# Tuning a nanobody against SecB

The target was the protein-export protein SecB, from Pseudomonadota: MTDTTADAANEAPNYGITINAQYVKDLSFENPNFLAAMQPKSQAPEVQINLGVRANSVGQDSYEVILDVRAQAGREDKVDFLIELAYAGVFTLTGIPPEHLEPVLFIEGPRLLFPFARAIVADVTRDGGFPPLMLNPIDFVDLFRRRQAEVAQNADSATSTVN

The starting nanobody, numbered sequentially like the target rather than by an antibody scheme, was: QVQLQESGGGLVQAGGSLRLSCTVSGRTFNVNVMGWFRQAAGKGREFVAAMTVLGGRTYHTDSVKGRFTISKDSAKNTMYLQMNSLKPEDTAVYYCAHSDYLDFASLFSGDVNWGQGTQVTVSS

Modelled complex:
Amino acid sequence: MTDTTADAANEAPNYGITINAQYVKDLSFENPNFLAAMQPKSQAPEVQINLGVRANSVGQDSYEVILDVRAQAGREDKVDFLIELAYAGVFTLTGIPPEHLEPVLFIEGPRLLFPFARAIVADVTRDGGFPPLMLNPIDFVDLFRRRQAEVAQNADSATSTVN
Amino acid sequence: QVQLQESGGGLVQAGGSLRLSCTVSGRTFNVNVMGWFRQAAGKGREFVAAMTVLGGRTYHTDSVKGRFTISKDSAKNTMYLQMNSLKPEDTAVYYCAHSDYLDFASLFSGDVNWGQGTQVTVSS
Repeated sequence: MTDTTADAANEAPNYGITINAQYVKDLSFENPNFLAAMQPKSQAPEVQINLGVRANSVGQDSYEVILDVRAQAGREDKVDFLIELAYAGVFTLTGIPPEHLEPVLFIEGPRLLFPFARAIVADVTRDGGFPPLMLNPIDFVDLFRRRQAEVAQNADSATSTVN
Repeated sequence: QVQLQESGGGLVQAGGSLRLSCTVSGRTFNVNVMGWFRQAAGKGREFVAAMTVLGGRTYHTDSVKGRFTISKDSAKNTMYLQMNSLKPEDTAVYYCAHSDYLDFASLFSGDVNWGQGTQVTVSS
């Protein structure tokens, strides 16, 4: 038994990112048509994947970062499976200038969480009787930038339609 | 638990000014996204202005740009909406909005904390 990890964090000032906890915040898996999904098919199932990132403050320069993953596989109008995962980590940011907090929380944080979310998705789909779904690498810089652009546009459009 | 207290609404003549205040109690004022929405009688709630405290960015809907200014006083945990050159179509209940999440998009999600609202009435 050792408790040295906490001691190492306190011996010198650490400027950067500390991960205090990681956890599944929410997970659902739907497997409604397994017997039909196992029948021989001429085409591979289509997989649709949606990703999102949320963050909230939990005090003292600590933040909960949440990586949302939704993956749906199916053919025609039948769902083979649906998985929805919210995978979270609590990060403490030491010495990070305010102008860098957003990139750290919405790019670096999710990047650090992604391998774990990827493993959970693969494990759950495998235990569901399917070939494991292996998520491809994600460009979180692009995801963050697209999200910000979409939201700025939507804010302008929502008010233009009121008059 | 976040609590929002609006003040500053009232009756004003067209062309006049009002300043709305939203005082926040609870955690994390300095990093959360906050904003103002309004709801005219018989209509849905619409976005007016927001600020992301984390990134220092402000957003205003087109119909209020140049007339309304959102700002904050972090020492008082208060967000303001300065409304100038008011028009009768600005008449609405104005709601302070706060998200537990930090990005601007979170104000359009289901996880928004709302104040009780303050009536602004602009007479012609």

All structures and binding effects described here came from computation, not experiment.

## 1. Positions 54 and 108

The first trial paired L to R at position 54, in CDR2, with F to W at position 108, in CDR3. The leucine had rested against the target's L101, and the phenylalanine against V151 and A155 on a target helix.

The pair came out ahead in the prediction and became the current lead. The nanobody shifted its pose, and its new arginine kept the L101 contact while adding a salt bridge to the target's D61 and a hydrogen bond to Y63. The larger tryptophan also reached the target's N154, and the binder's Y59 settled against V151. Either substitution, or both, could have supplied the gain.

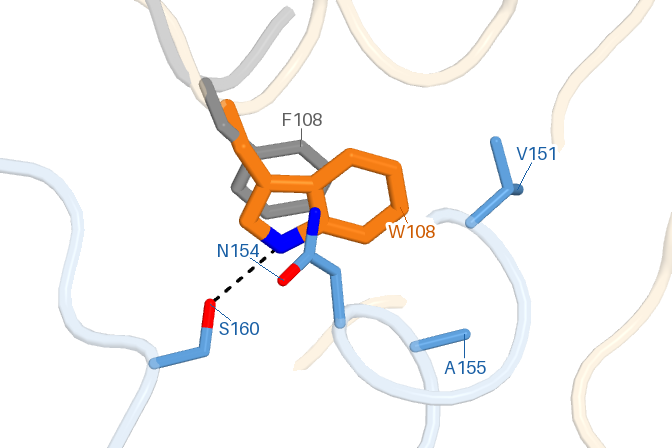
F to W at position 108, with the old side chain in gray, the new one in orange, and target residues V151, N154, A155 and S160 in blue. Throughout, dashed lines are the polar contacts of just the one model drawn; the text follows the consensus of the predictions, so the two can differ.

## 2. Position 105

Next came A to S at position 105, where the CDR3 alanine lay against the target's R147.

This was computed to be strongly unfavorable, and the nanobody could no longer be placed reliably. Serine adds only a hydroxyl, but a polar group may be costly in a snug spot without a hydrogen-bond partner.

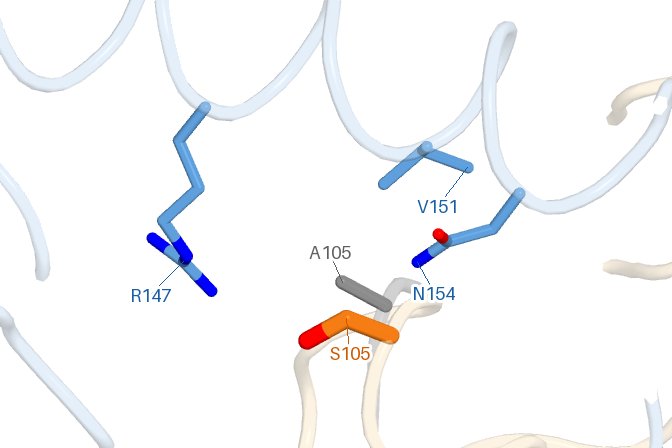
A to S at position 105, beside target residues R147, V151 and N154.

## 3. Positions 29 and 57

This trial combined F to Q at position 29 with R to N at position 57. The CDR1 phenylalanine had grazed the target's S57, V58 and G59, while the CDR2 arginine formed a salt bridge with the target's E102.

The variant fell far behind in the prediction, with no trustworthy pose. Losing the charge that paired with E102 was a plausible cause, though the two substitutions could not be separated.

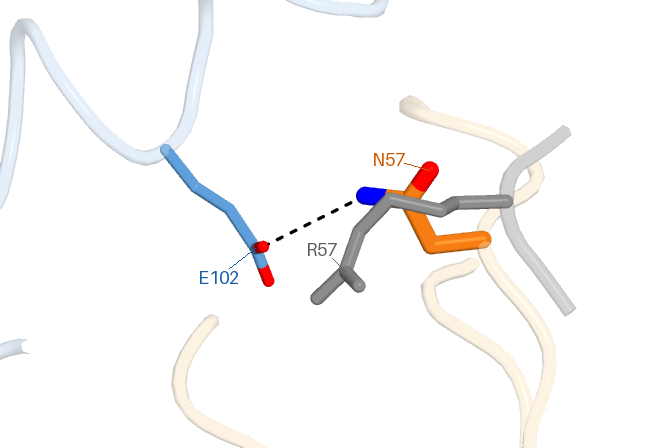
R to N at position 57, near the target's E102.

## 4. Position 101

The substitution was Y to L at position 101. This CDR3 tyrosine lay along the target strand at R54, A55 and N56, and hydrogen-bonded to that arginine.

The prediction put it far behind, and no clear binding mode emerged. Leucine has neither a flat ring nor a hydroxyl, so it probably could not replace the tyrosine's mix of packing and polar contact.

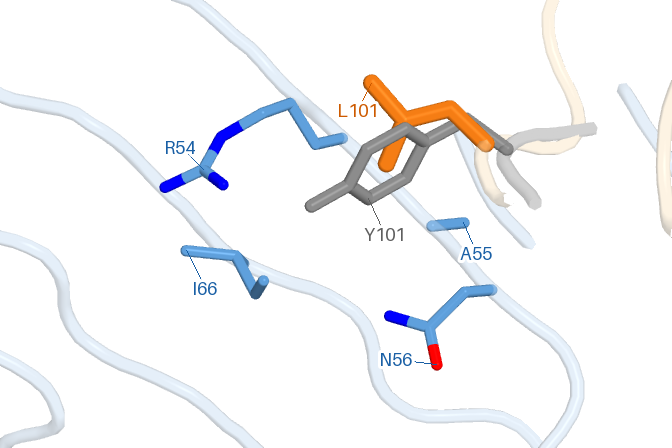
Y to L at position 101, with target residues R54, A55, N56 and I66.

## 5. Position 30

In CDR1, N to W at position 30 replaced a residue that only brushed the target's S57.

It was computed to be unfavorable and left the pose uncertain. So slight an original contact did not explain the loss, although a bulky ring may have been hard to accommodate there.

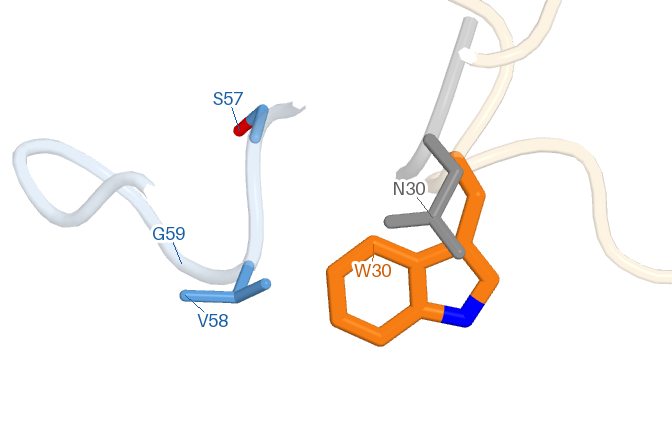
N to W at position 30, alongside target residues S57, V58 and G59.

## 6. Positions 32 and 55

N to V at position 32 came with G to L at position 55. The CDR1 asparagine had lightly touched the target's N56 and S57, and the CDR2 glycine sat just within reach of the target's P98.

Together they came out far behind in the prediction, without a dependable pose. Valine removed a polar group near polar target residues, and leucine added bulk where glycine had allowed backbone freedom. Either might have been responsible.

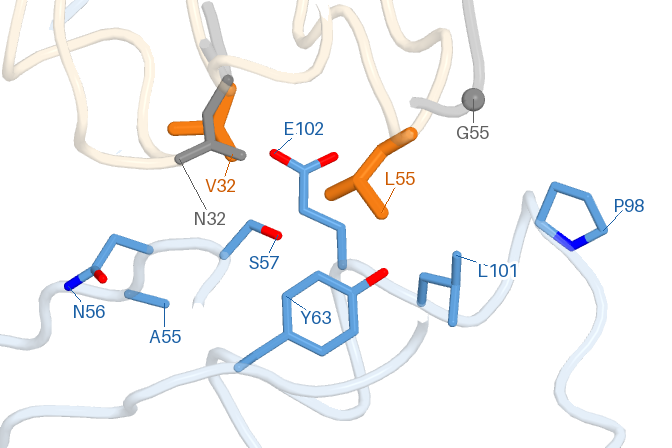
G to L at position 55 and N to V at position 32, with target residues including N56, S57, P98 and E102.

## 7. Positions 57 and 102

Here R to D at position 57 joined L to Y at position 102. The arginine had paired with the target's E102. The CDR3 leucine made a backbone-to-backbone hydrogen bond with the target's A55 and nestled among A55, N56, Y63 and F106.

The combination was computed to be highly unfavorable, and its placement was unresolved. Aspartate could have repelled E102, and tyrosine could have overfilled the leucine's space.

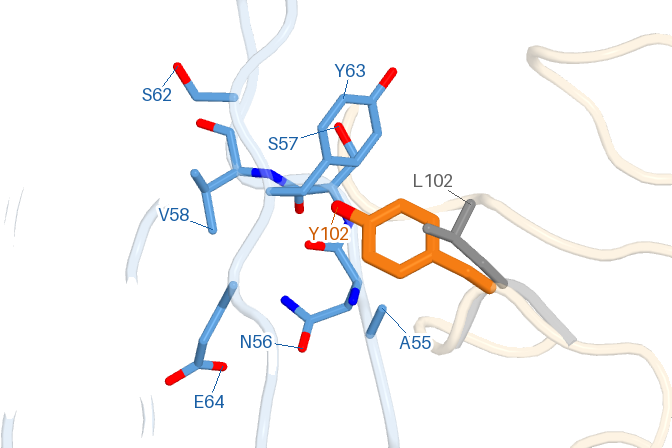
L to Y at position 102, with the variant laid onto the earlier design's pose near target residues A55, N56, S57 and Y63.

## 8. Position 108

W to Q at position 108 exchanged the ring that covered the target's V151, N154 and A155 for a flexible amide.

Glutamine came out far behind in the prediction and yielded no convincing complex. This largely nonpolar helix face probably needed a broad hydrophobic partner.

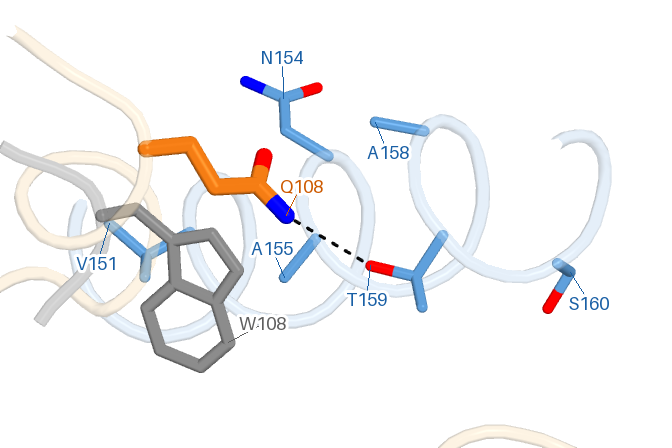
W to Q at position 108, with target residues including V151, N154 and A155.

## 9. Position 104

The trial made F to L at position 104, a CDR3 residue in contact with the target's V151.

This was computed to be strongly favorable, and the variant became the current lead, keeping the binder's R54 and W108. Leucine still touched V151, while elsewhere the binder's N32 and R54 both gained hydrogen bonds to the target's S57. The smaller side chain may have let the nanobody seat itself better, since the local contact alone did not explain the gain.

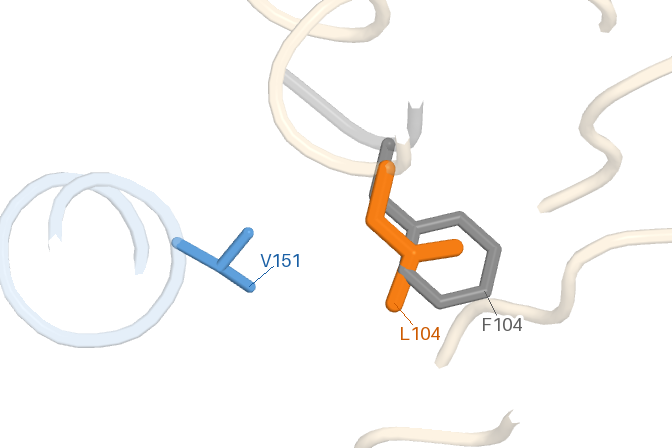
F to L at position 104, next to the target's V151.

## 10. Position 102

L to I at position 102 moved the side chain's branch point. In the current lead, this leucine bonded to the backbone of the target's A55 and packed among A55, N56, Y63, L101 and F106.

Isoleucine came out behind in the prediction. It kept the backbone bond but traded the target's L101 for E102 and L105, and the binder's N32 lost its hydrogen bond to S57. Branching nearer the backbone probably suited this pocket between strand and helix less well.

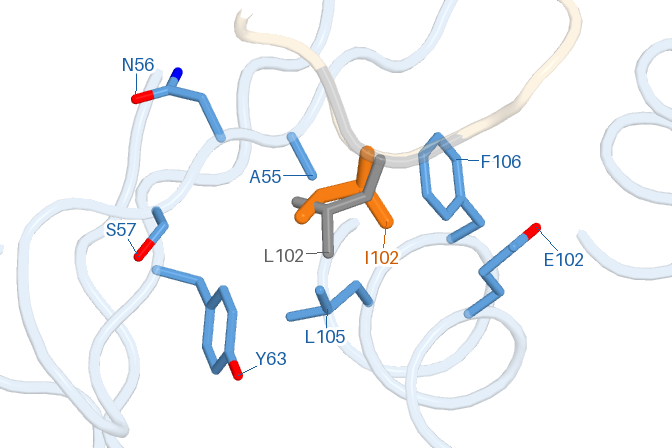
L to I at position 102, among target residues including A55, Y63, L105 and F106.

## 11. Positions 54 and 108

R to L at position 54 and W to F at position 108 restored two starting residues. The arginine had hydrogen-bonded to the target's S57 and leaned on Y63 and L101, while the tryptophan touched V151 and N154.

The prediction placed this pair far behind. Leucine retained only the L101 contact, and phenylalanine met V151, N154 and A155. The binder's V31 now touched the target's S57, but both hydrogen bonds to that serine disappeared, which likely contributed.

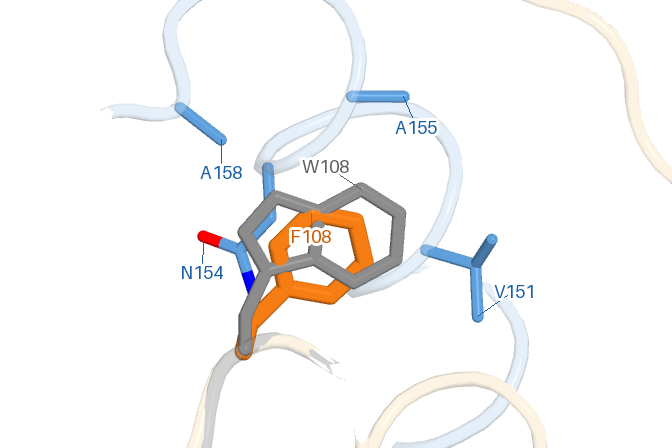
W to F at position 108, with target residues V151, N154, A155 and A158.

## 12. Position 108

W to F at position 108 was then made alone, again replacing the ring against the target's V151 and N154.

It was computed to be unfavorable, though less so than the pair. Phenylalanine kept those contacts and added A155. The binder's R54 gained a salt bridge to the target's D61, but both it and N32 lost their hydrogen bonds to S57. Tryptophan's larger ring may have helped position the whole nanobody.

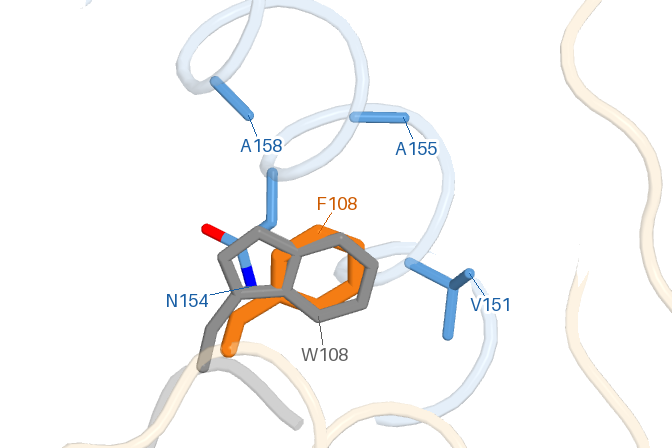
W to F at position 108 as a single substitution, facing target residues V151, N154, A155 and A158.

## 13. Positions 29 and 54

F to N at position 29 accompanied R to K at position 54. The phenylalanine had packed against the target's S57, V58 and G59, and the arginine had engaged S57, Y63 and L101.

The variant came out about level in the prediction and was not carried forward. Asparagine only skimmed S57. Lysine lost Y63, but kept the S57 hydrogen bond and L101 contact and added a bond to the backbone of the target's Q60. Another long, basic side chain apparently served at position 54, and the ring at 29 seemed dispensable, unless opposing effects cancelled.

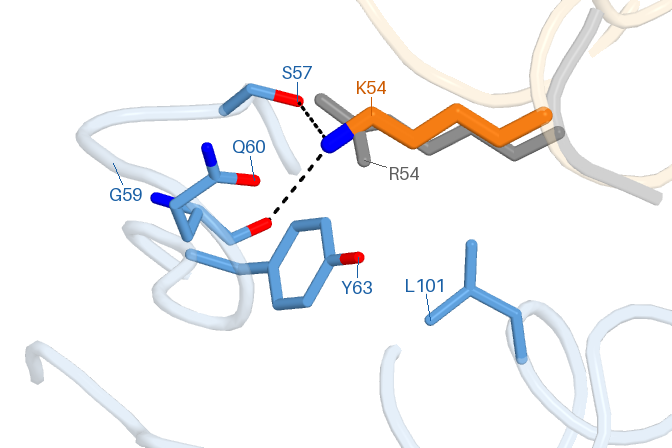
R to K at position 54, with target residues S57, G59, Q60, Y63 and L101.

## 14. Position 54

On its own, R to L at position 54 removed the side chain that linked the target's S57, Y63 and L101.

It came out behind in the prediction. Leucine touched only L101, the binder's N32 lost its bond to S57, and the binder's Y101 lost contact with A55. Unlike arginine or lysine, leucine could not hydrogen-bond through its side chain, which probably loosened this region.

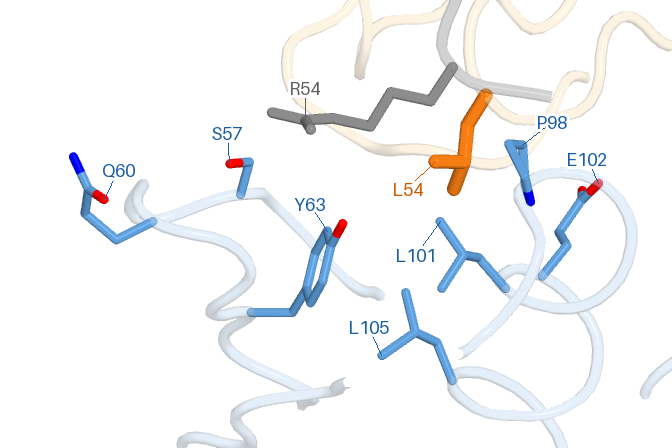
R to L at position 54, with target residues including S57, Y63 and L101.

## 15. Position 102

L to Y at position 102 was tried singly, in the pocket lined by the target's A55, N56, Y63, L101 and F106.

The change was computed to be strongly unfavorable, and no credible pose remained. Tyrosine was probably too large and rigid for the pocket. It might therefore have accounted for trial 7 without the charge reversal.

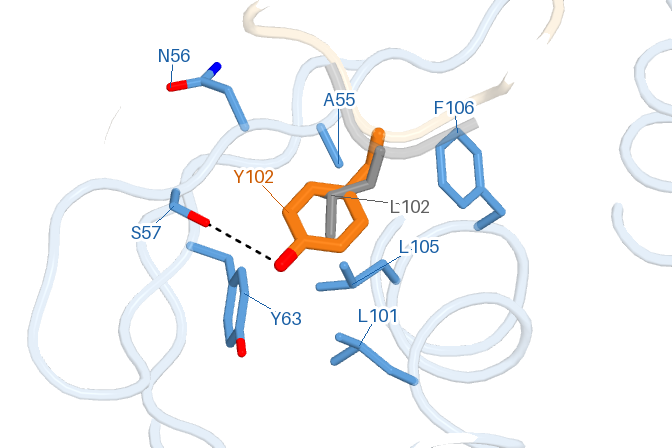
L to Y at position 102, among target residues including A55, Y63, L101 and F106.

## 16. Positions 55 and 102

G to S at position 55 was combined with L to I at position 102. The glycine had only grazed the target's P98, and the leucine occupied its pocket beside A55.

This pair came out behind in the prediction, as isoleucine had alone. Serine made glancing contact with the target's P98 and E102, while isoleucine kept the backbone bond but again missed L101. The isoleucine could have explained the loss, with no clear effect from serine.

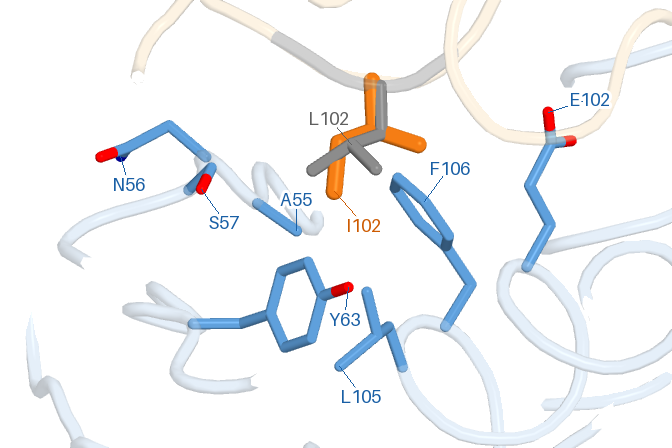
L to I at position 102, with target residues including A55, N56, Y63 and F106.

## 17. Position 105

A to W at position 105 put a large ring where a methyl group had met the target's R147.

The prediction left it far behind, unable to settle on a pose. Tryptophan can stack against arginine, but here it probably lacked room. Together with the serine result, this suggested a need for something both small and nonpolar.

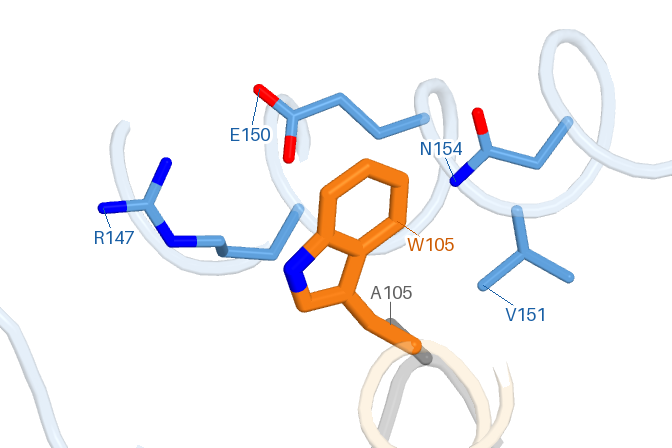
A to W at position 105, near target residues R147, E150, V151 and N154.

## 18. Positions 54 and 102

This trial joined R to L at position 54 with L to I at position 102. The arginine had contacted the target's S57, Y63 and L101, and the leucine had filled the pocket between A55 and F106.

The pair was computed to be strongly unfavorable, more so than either alone. The new leucine touched only Y63, and isoleucine kept its backbone bond but lost the target's L101. The binder's Y59 picked up A155, yet both hydrogen bonds to S57 were gone. The two losses appeared to compound.

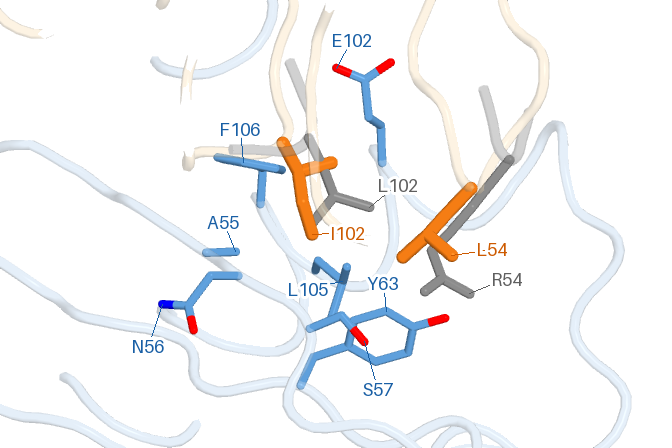
L to I at position 102 and R to L at position 54, with target residues including A55, S57, Y63 and F106.

## The resulting design

The best design came from trial 9 and carried L to R at position 54, F to L at position 104 and F to W at position 108. It came out far ahead of the start in the prediction, with moderate confidence in its modelled interface.

Its sequence was: QVQLQESGGGLVQAGGSLRLSCTVSGRTFNVNVMGWFRQAAGKGREFVAAMTVRGGRTYHTDSVKGRFTISKDSAKNTMYLQMNSLKPEDTAVYYCAHSDYLDLASLWSGDVNWGQGTQVTVSS

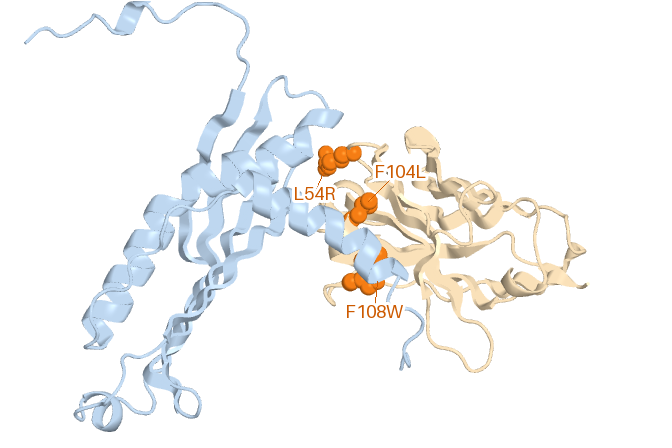
The whole final complex, with the target in pale blue, the binder in pale orange, and side chains that differ from the start as orange spheres.

## What SecB wanted from a binder

Along the target strand from R54 to S57, the predictions favored tyrosine at binder position 101 and leucine at 102, the latter pairing its backbone with A55 and packing toward L101 and F106. They also favored a long, basic hydrogen-bond donor at binder position 54, which joined the binder's N32 in bonding to S57.

On the helix bearing the target's R147, V151 and N154, they favored closely matched nonpolar side chains: leucine at binder position 104, alanine at 105 and tryptophan at 108. The modelled salt bridges from the binder's R57 to E102 and from its D103 to R147 looked worth keeping, although neither was tested in isolation.

The predictions argued against leucine at binder positions 54 and 101, isoleucine or tyrosine at 102, tryptophan at 30, added bulk or polarity at 105, and a smaller or polar replacement at 108.